The target is the cell division protein SepF from Actinomycetes, possibly a single domain of it.

Target sequence: MVKTLHPQNYADVYHVGDYFRQGNSVLMDLSALPNAEARQLVDFAAGMVVARDGSMERVASKVFLLTHPKEDA

Starting nanobody binder, numbered sequentially along the chain: QVQLVESGGGSVQAGGSLRLSCAASGRTSSILFMAWFRQAPGKERENVAVIVLDGGATYYAESVKGRFTISRDNAKNTVYLQMNSLKPEDTAVYYCAASERSDDYVYSKNSFSYWGQGTQVTVSS

The predicted pose of the binder on its target:
Amino acid sequence: MVKTLHPQNYADVYHVGDYFRQGNSVLMDLSALPNAEARQLVDFAAGMVVARDGSMERVASKVFLLTHPKEDA
Amino acid sequence: QVQLVESGGGSVQAGGSLRLSCAASGRTSSILFMAWFRQAPGKERENVAVIVLDGGATYYAESVKGRFTISRDNAKNTVYLQMNSLKPEDTAVYYCAASERSDDYVYSKNSFSYWGQGTQVTVSS
Repeated sequence: MVKTLHPQNYADVYHVGDYFRQGNSVLMDLSALPNAEARQLVDFAAGMVVARDGSMERVASKVFLLTHPKEDA
Repeated sequence: QVQLVESGGGSVQAGGSLRLSCAASGRTSSILFMAWFRQAPGKERENVAVIVLDGGATYYAESVKGRFTISRDNAKNTVYLQMNSLKPEDTAVYYCAASERSDDYVYSKNSFSYWGQGTQVTVSS
């Protein structure tokens, strides 16, 4: 399923990681964060998705979608 | 252009340790993360570990968690893979790879644009 999260600080990144590791897609809305903290969370999420063969894309100014690999034939 | 050079591969008995190094040179200021991949004969290349250079977040494949440690030396744009408690199934060619920060924030395993030549690791029983 898709879980929408609104991290309020960098420590909330662990919730993003937990939901993603459970197999969820995560919609990560960073609008509440200062730009420097938002960049740190983006970097964290990018490393996480590539390590788990997933993908990240920006869907709005400070909103990012994290997805797992699709089942391929 | 970014060049990656691996070193530290070799042969070791099961239970032993090796440390791999990957030095990055060239236009390294745009690199977001570096990673180690490995490919055993007849198998697909697989991610072993990833490190995000800014902030230092690390991620590991389940098969190596607790045994391998990825780390970096920011002053030299060098990453290391400390491999402990090696097993014969760790035998593979190990590749260093790097990904640049994307202007459009699209990231996947296909984001790794720079690859080293590979270094052989052989673990005998």

All structures and effects described here were predicted by computation, and none was measured.

The first variant carried Y107F in the binder's CDR3. Y107 lay against target A46 and M56 and made a backbone-to-backbone hydrogen bond with M56. The change was predicted to hurt binding, so the starting design remained the parent. The variant could not be placed reliably on the target. Phenylalanine lacks only the hydroxyl, which suggests that this group mattered, although a bond between backbones does not explain why.

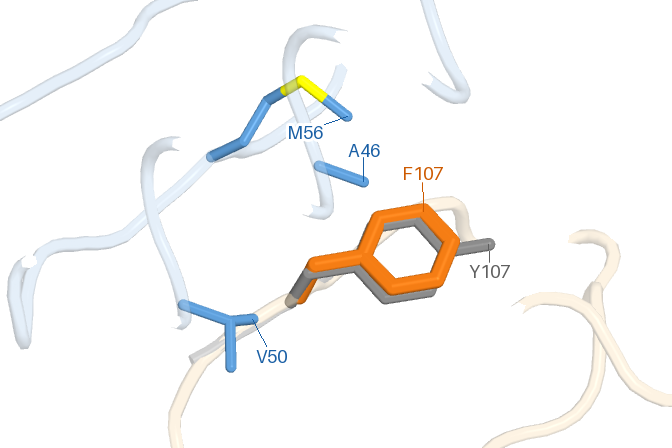
Y107F beside target A46, V50 and M56, with the old side chain gray, the new one orange and target residues blue. Throughout, dashed lines are the polar contacts of just the one model drawn; the discussion ignores those that don't recur across predictions.

L32K in CDR1 and V52A in CDR2 replaced two hydrophobic residues that rested on target D43. Predicted engagement of the target waned sharply, and both edits were dropped. No dependable pose emerged. Lysine might have paired with the aspartate, but any such benefit was perhaps outweighed by lost packing. The two effects could not be separated.

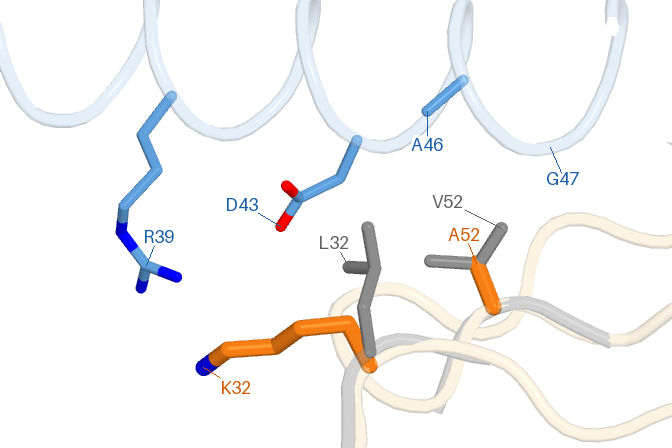
L32K and V52A, superposed on the parent's pose, near target R39, D43, A46 and G47.

Y59F altered a CDR2 tyrosine that covered target F44, G47, M48 and A51 and hydrogen-bonded to the F44 backbone. Predicted binding rose, and this variant became the parent. F59 gave up the hydrogen bond but kept all four packing partners. Binder A57 also reached target F44, and binder E62 formed a salt bridge with target R52. This nonpolar stretch of helix, with glycine leaving room for a ring, probably suited a purely hydrophobic side chain.

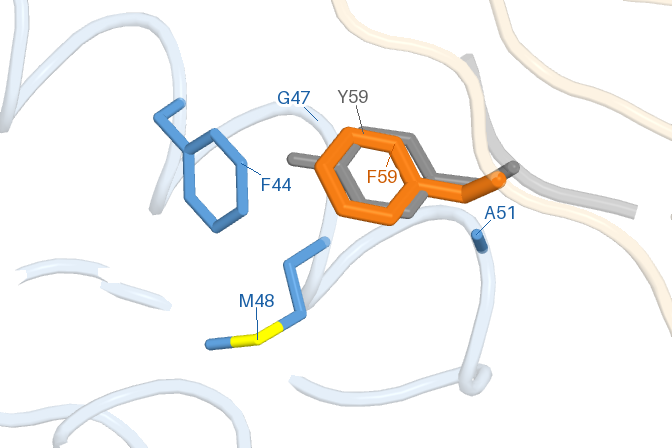
Y59F against target F44, G47, M48 and A51.

L32V was combined with R101K. L32 touched target D43, while R101 in CDR3 made a salt bridge to it, close to the like-charged target R39. What the pair did, basically, was reduce modelled binding, and it was discarded. V32 still touched D43, but K101 held no stable contact, and binder F33 exchanged target V50 for D43. The shorter lysine may have been unable to hold the bridge, though L32V could share the blame.

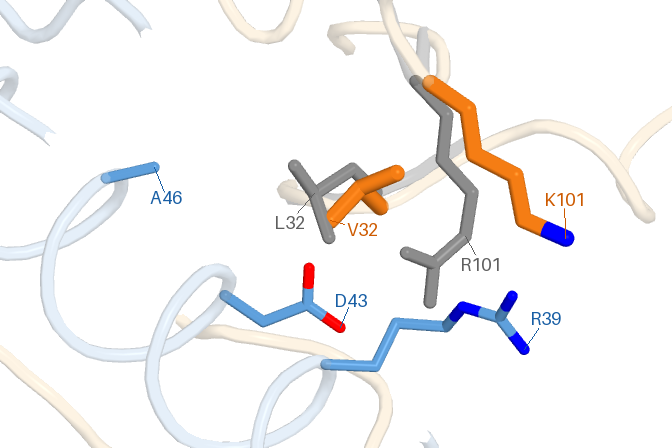
L32V and R101K near target R39, D43 and A46.

D104V changed a CDR3 aspartate that only grazed target R58. Predicted binding worsened, so the parent stayed. Valine grazed R58 too, leaving the contacts uninformative. A branched, nonpolar residue may have fitted this part of the loop poorly.

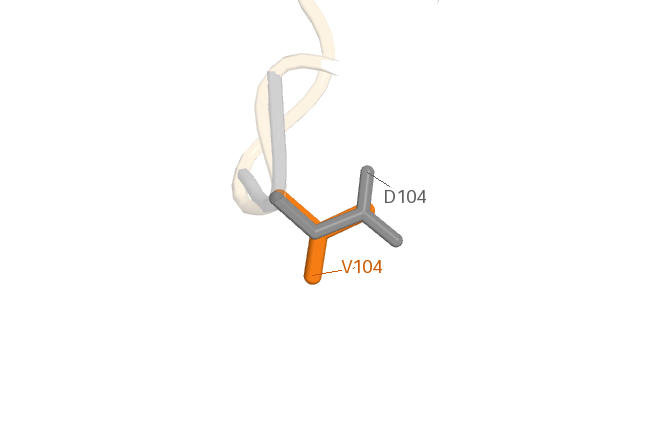
D104V, with no target residue near enough to be drawn.

The next variant paired V52N with F59M, replacing the valine on target D43 and the ring across target F44, G47, M48 and A51. The computed verdict was strongly destabilizing for binding, and neither edit was kept. The model found no convincing placement. A polar amide and a flexible chain plausibly packed less well than the residues they replaced, but their shares were unknown.

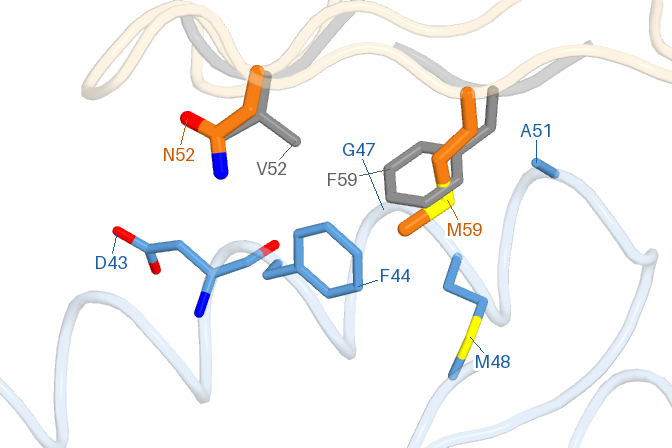
V52N and F59M by target D43, F44, G47, M48 and A51.

F59Y restored the tyrosine over the target's F44 patch, while R101P removed the arginine that bridged to target D43. Together they were predicted to hurt binding badly and were rejected. The pose was again uncertain. Tyrosine had already proved less favorable, and proline, which is uncharged and restricts the backbone, probably added to the cost.

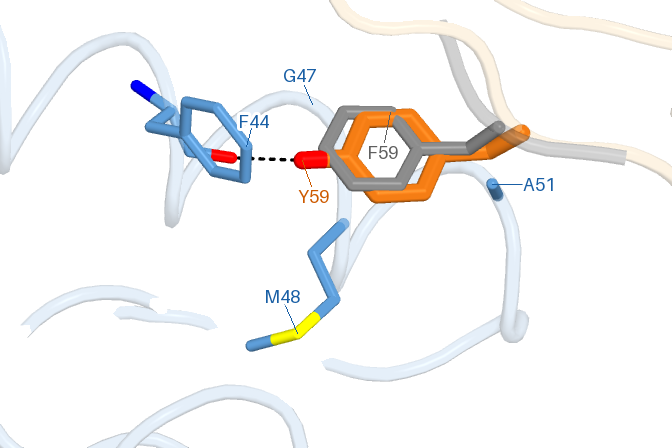
F59Y with target F44, G47, M48 and A51.

Y107E put an acid in place of the ring on target A46 and M56. Modelled engagement waned steeply, and the parent was retained. E107 merely brushed target G54 and S55, and the backbone bond to M56 disappeared. Binder Y105 left target V42, R58 and F64 for S55, while binder D104 gained a salt bridge and a backbone bond with R58. A charge on this nonpolar surface apparently displaced the loop, and the new polar contacts did not compensate.

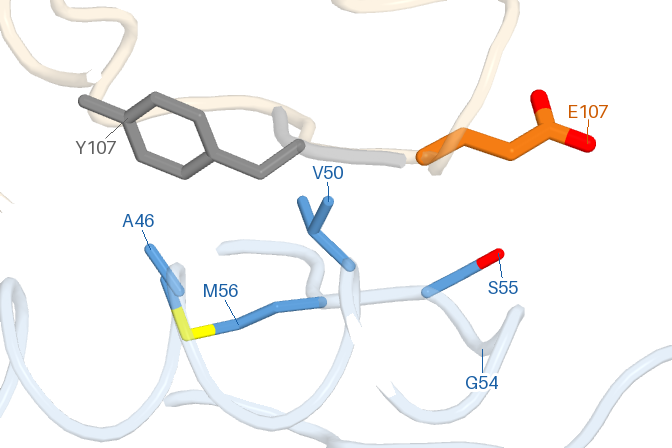
Y107E near target A46, V50, G54, S55 and M56.

F33L in CDR1 came with K109R in CDR3. F33 sat on target A46, G47 and V50, and K109 lay against target D53 in a salt bridge. Predicted binding rose, and both edits entered the parent. L33 kept the same three partners, and R109 kept the bridge. Leucine may have fitted more easily, or arginine offered more hydrogen bonding, but neither could be credited alone.

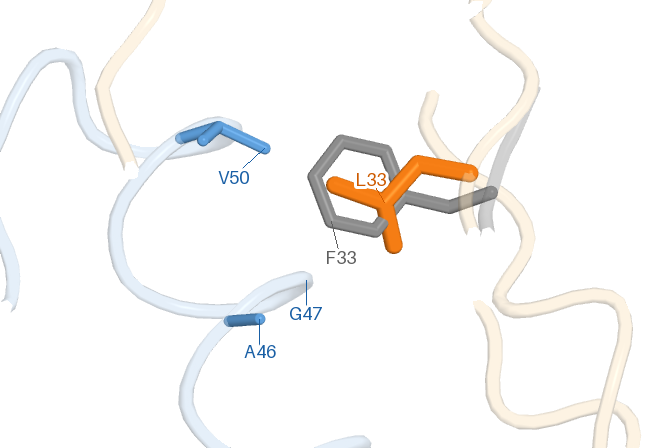
F33L against target A46, G47 and V50.

R101S shortened the residue that bridged to target D43 near R39. Its effect was to reduce predicted binding, so arginine stayed. Serine made no lasting contact, and binder V50 lost touch with target V50. This single edit supported the inference that the salt bridge was worth more than any repulsion from R39.

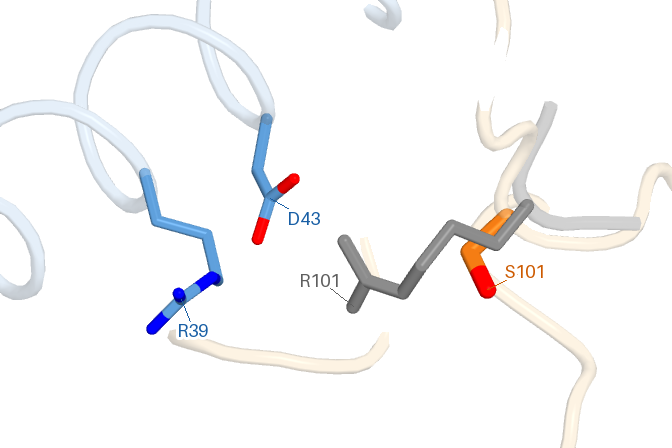
R101S near target R39 and D43.

V52D replaced the valine resting on target D43. Computed binding worsened greatly, and the edit was discarded. D52 still touched D43, now placing two negative charges together. Binder D54, another acid, also pressed against D43, and binder L33 lost target V50. Repulsion was a likely cause, perhaps compounded by the loss of valine's nonpolar bulk, which would also fit the earlier pairs containing alanine and asparagine.

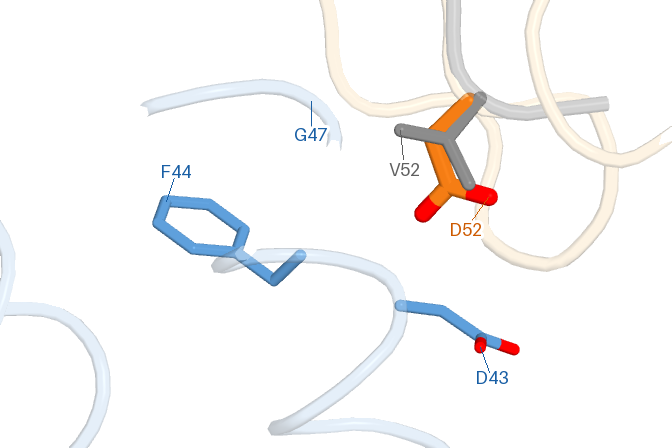
V52D beside target D43, F44 and G47.

F112I changed a CDR3 ring that leaned on target V50. The predicted verdict was stabilizing for binding, making this variant the parent. I112 scarcely reached target V50, while binder V50 gained a contact with target G47 and binder L33 lost one there. The benefit was probably indirect, with the smaller side chain letting other residues settle against the helix.

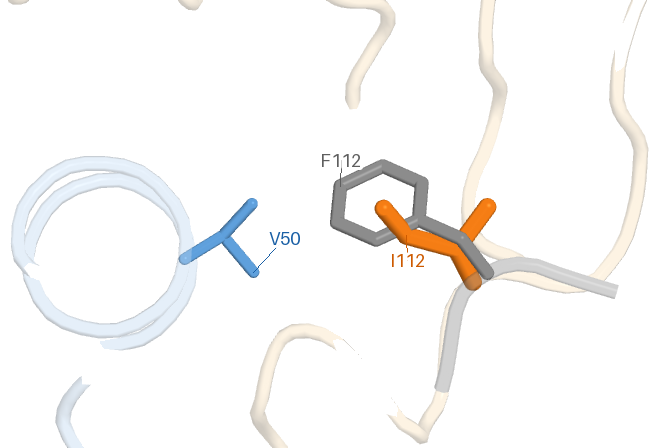
F112I next to target V50.

R109Y replaced an arginine that, in this parent, formed a salt bridge with target D53, lay against target V50 and D53, and hydrogen-bonded to the backbone of target V50 and A51. The change was predicted to be roughly neutral for binding and was not adopted. Tyrosine only skimmed target D53 and G54. The contacts did not explain why losing so much cost so little, though exposed polar interactions often yield little net gain over contact with water.

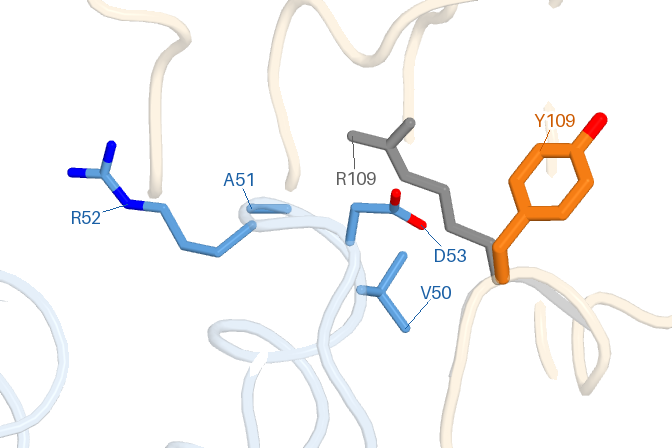
R109Y near target V50, A51, R52 and D53.

L33W and D54E enlarged two binder residues, the leucine on target V50 and the CDR2 aspartate near the like-charged target D43. Predicted engagement waned markedly, and both were dropped. W33 still touched V50, and E54 had only marginal contact with D43. Tryptophan may have been too bulky, but the contacts gave no clear cause and neither edit was tested alone.

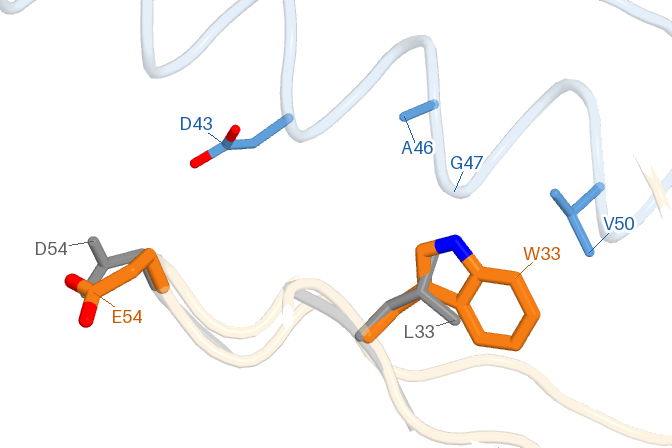
L33W and D54E near target D43, A46, G47 and V50.

Y107E returned alongside I112Y, changing the tyrosine on target A46 and M56 and the isoleucine just within reach of target V50. Modelled binding dropped steeply, leaving the parent in place. The binder adopted a different pose, with E107 against target M1 and hydrogen-bonded to the backbone of target V2, and Y112 without a consistent partner. Y107E had been very costly alone, so it could account for this result.

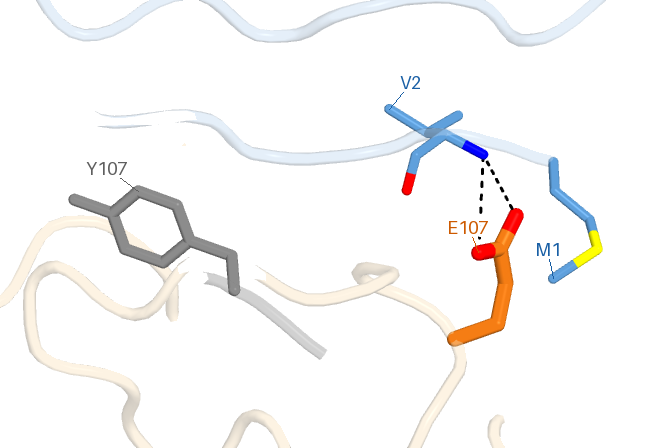
Y107E by target M1 and V2, with the parent superposed on the variant's pose.

L33V trimmed the leucine touching target V50. What it did was leave predicted binding about as it was, and leucine was retained. V33 made only glancing contact with target A46 and G47, suggesting that close packing at this position contributed little.

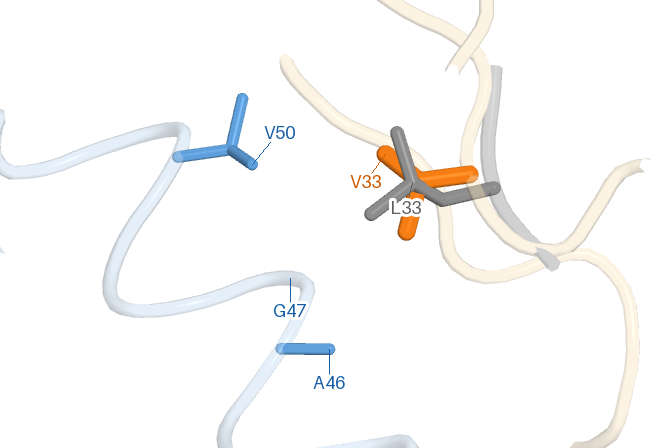
L33V near target A46, G47 and V50.

D104N neutralized the aspartate that grazed target R58. Predicted binding held, and the parent was unchanged. Asparagine grazed R58 in the same way. Set beside D104V, this suggested that polarity or shape mattered here more than charge.

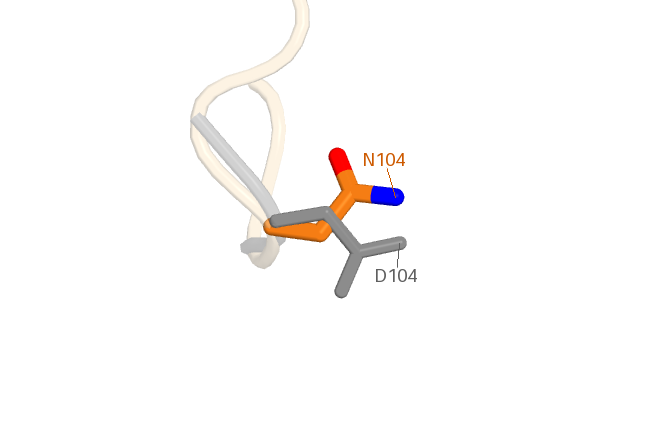
D104N, with no target residue lying close enough to appear.

R109E reversed the charge of the residue that bridged to target D53 and bonded to the backbone of target V50 and A51. The computed verdict was destabilizing for binding, so arginine stayed. E109 sat near the like-charged D53, and a new backbone hydrogen bond between binder Y60 and target R52 did not offset the loss. Since tyrosine had been tolerated, repulsion probably mattered more than the missing bridge.

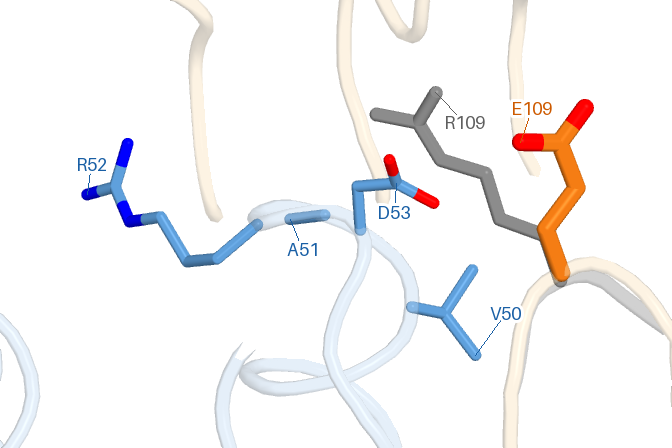
R109E near target V50, A51, R52 and D53.

The best design overall carried F33L, Y59F, K109R and F112I. It was predicted to bind far better than the start, with moderate confidence in the modelled interface.

Final sequence: QVQLVESGGGSVQAGGSLRLSCAASGRTSSILLMAWFRQAPGKERENVAVIVLDGGATFYAESVKGRFTISRDNAKNTVYLQMNSLKPEDTAVYYCAASERSDDYVYSRNSISYWGQGTQVTVSS

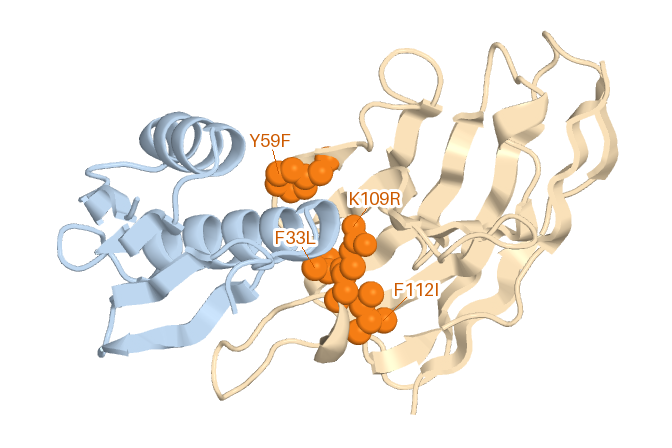
The whole final complex, with the target pale blue, the binder pale orange and side chains that differ from the start as orange spheres.

The predictions favored a binder that covered the target's helix and neighboring strand with nonpolar side chains while respecting two acidic residues. Binder position 59 was best as phenylalanine over target F44, G47, M48 and A51. Position 107 favored tyrosine on target A46 and M56, while binder Y105, never edited, covered target V42, R58 and F64. At target D43, the preferred arrangement was a salt bridge from binder R101, with binder L32 and V52 packed alongside.

Elsewhere on the binder, the predictions allowed arginine or tyrosine at 109, leucine or valine at 33, and aspartate or asparagine at 104, and preferred isoleucine to phenylalanine at 112. They disfavored new acids at 52 and 109, facing target D43 and D53, an acid or even loss of the hydroxyl at 107, valine at 104, and shortening R101.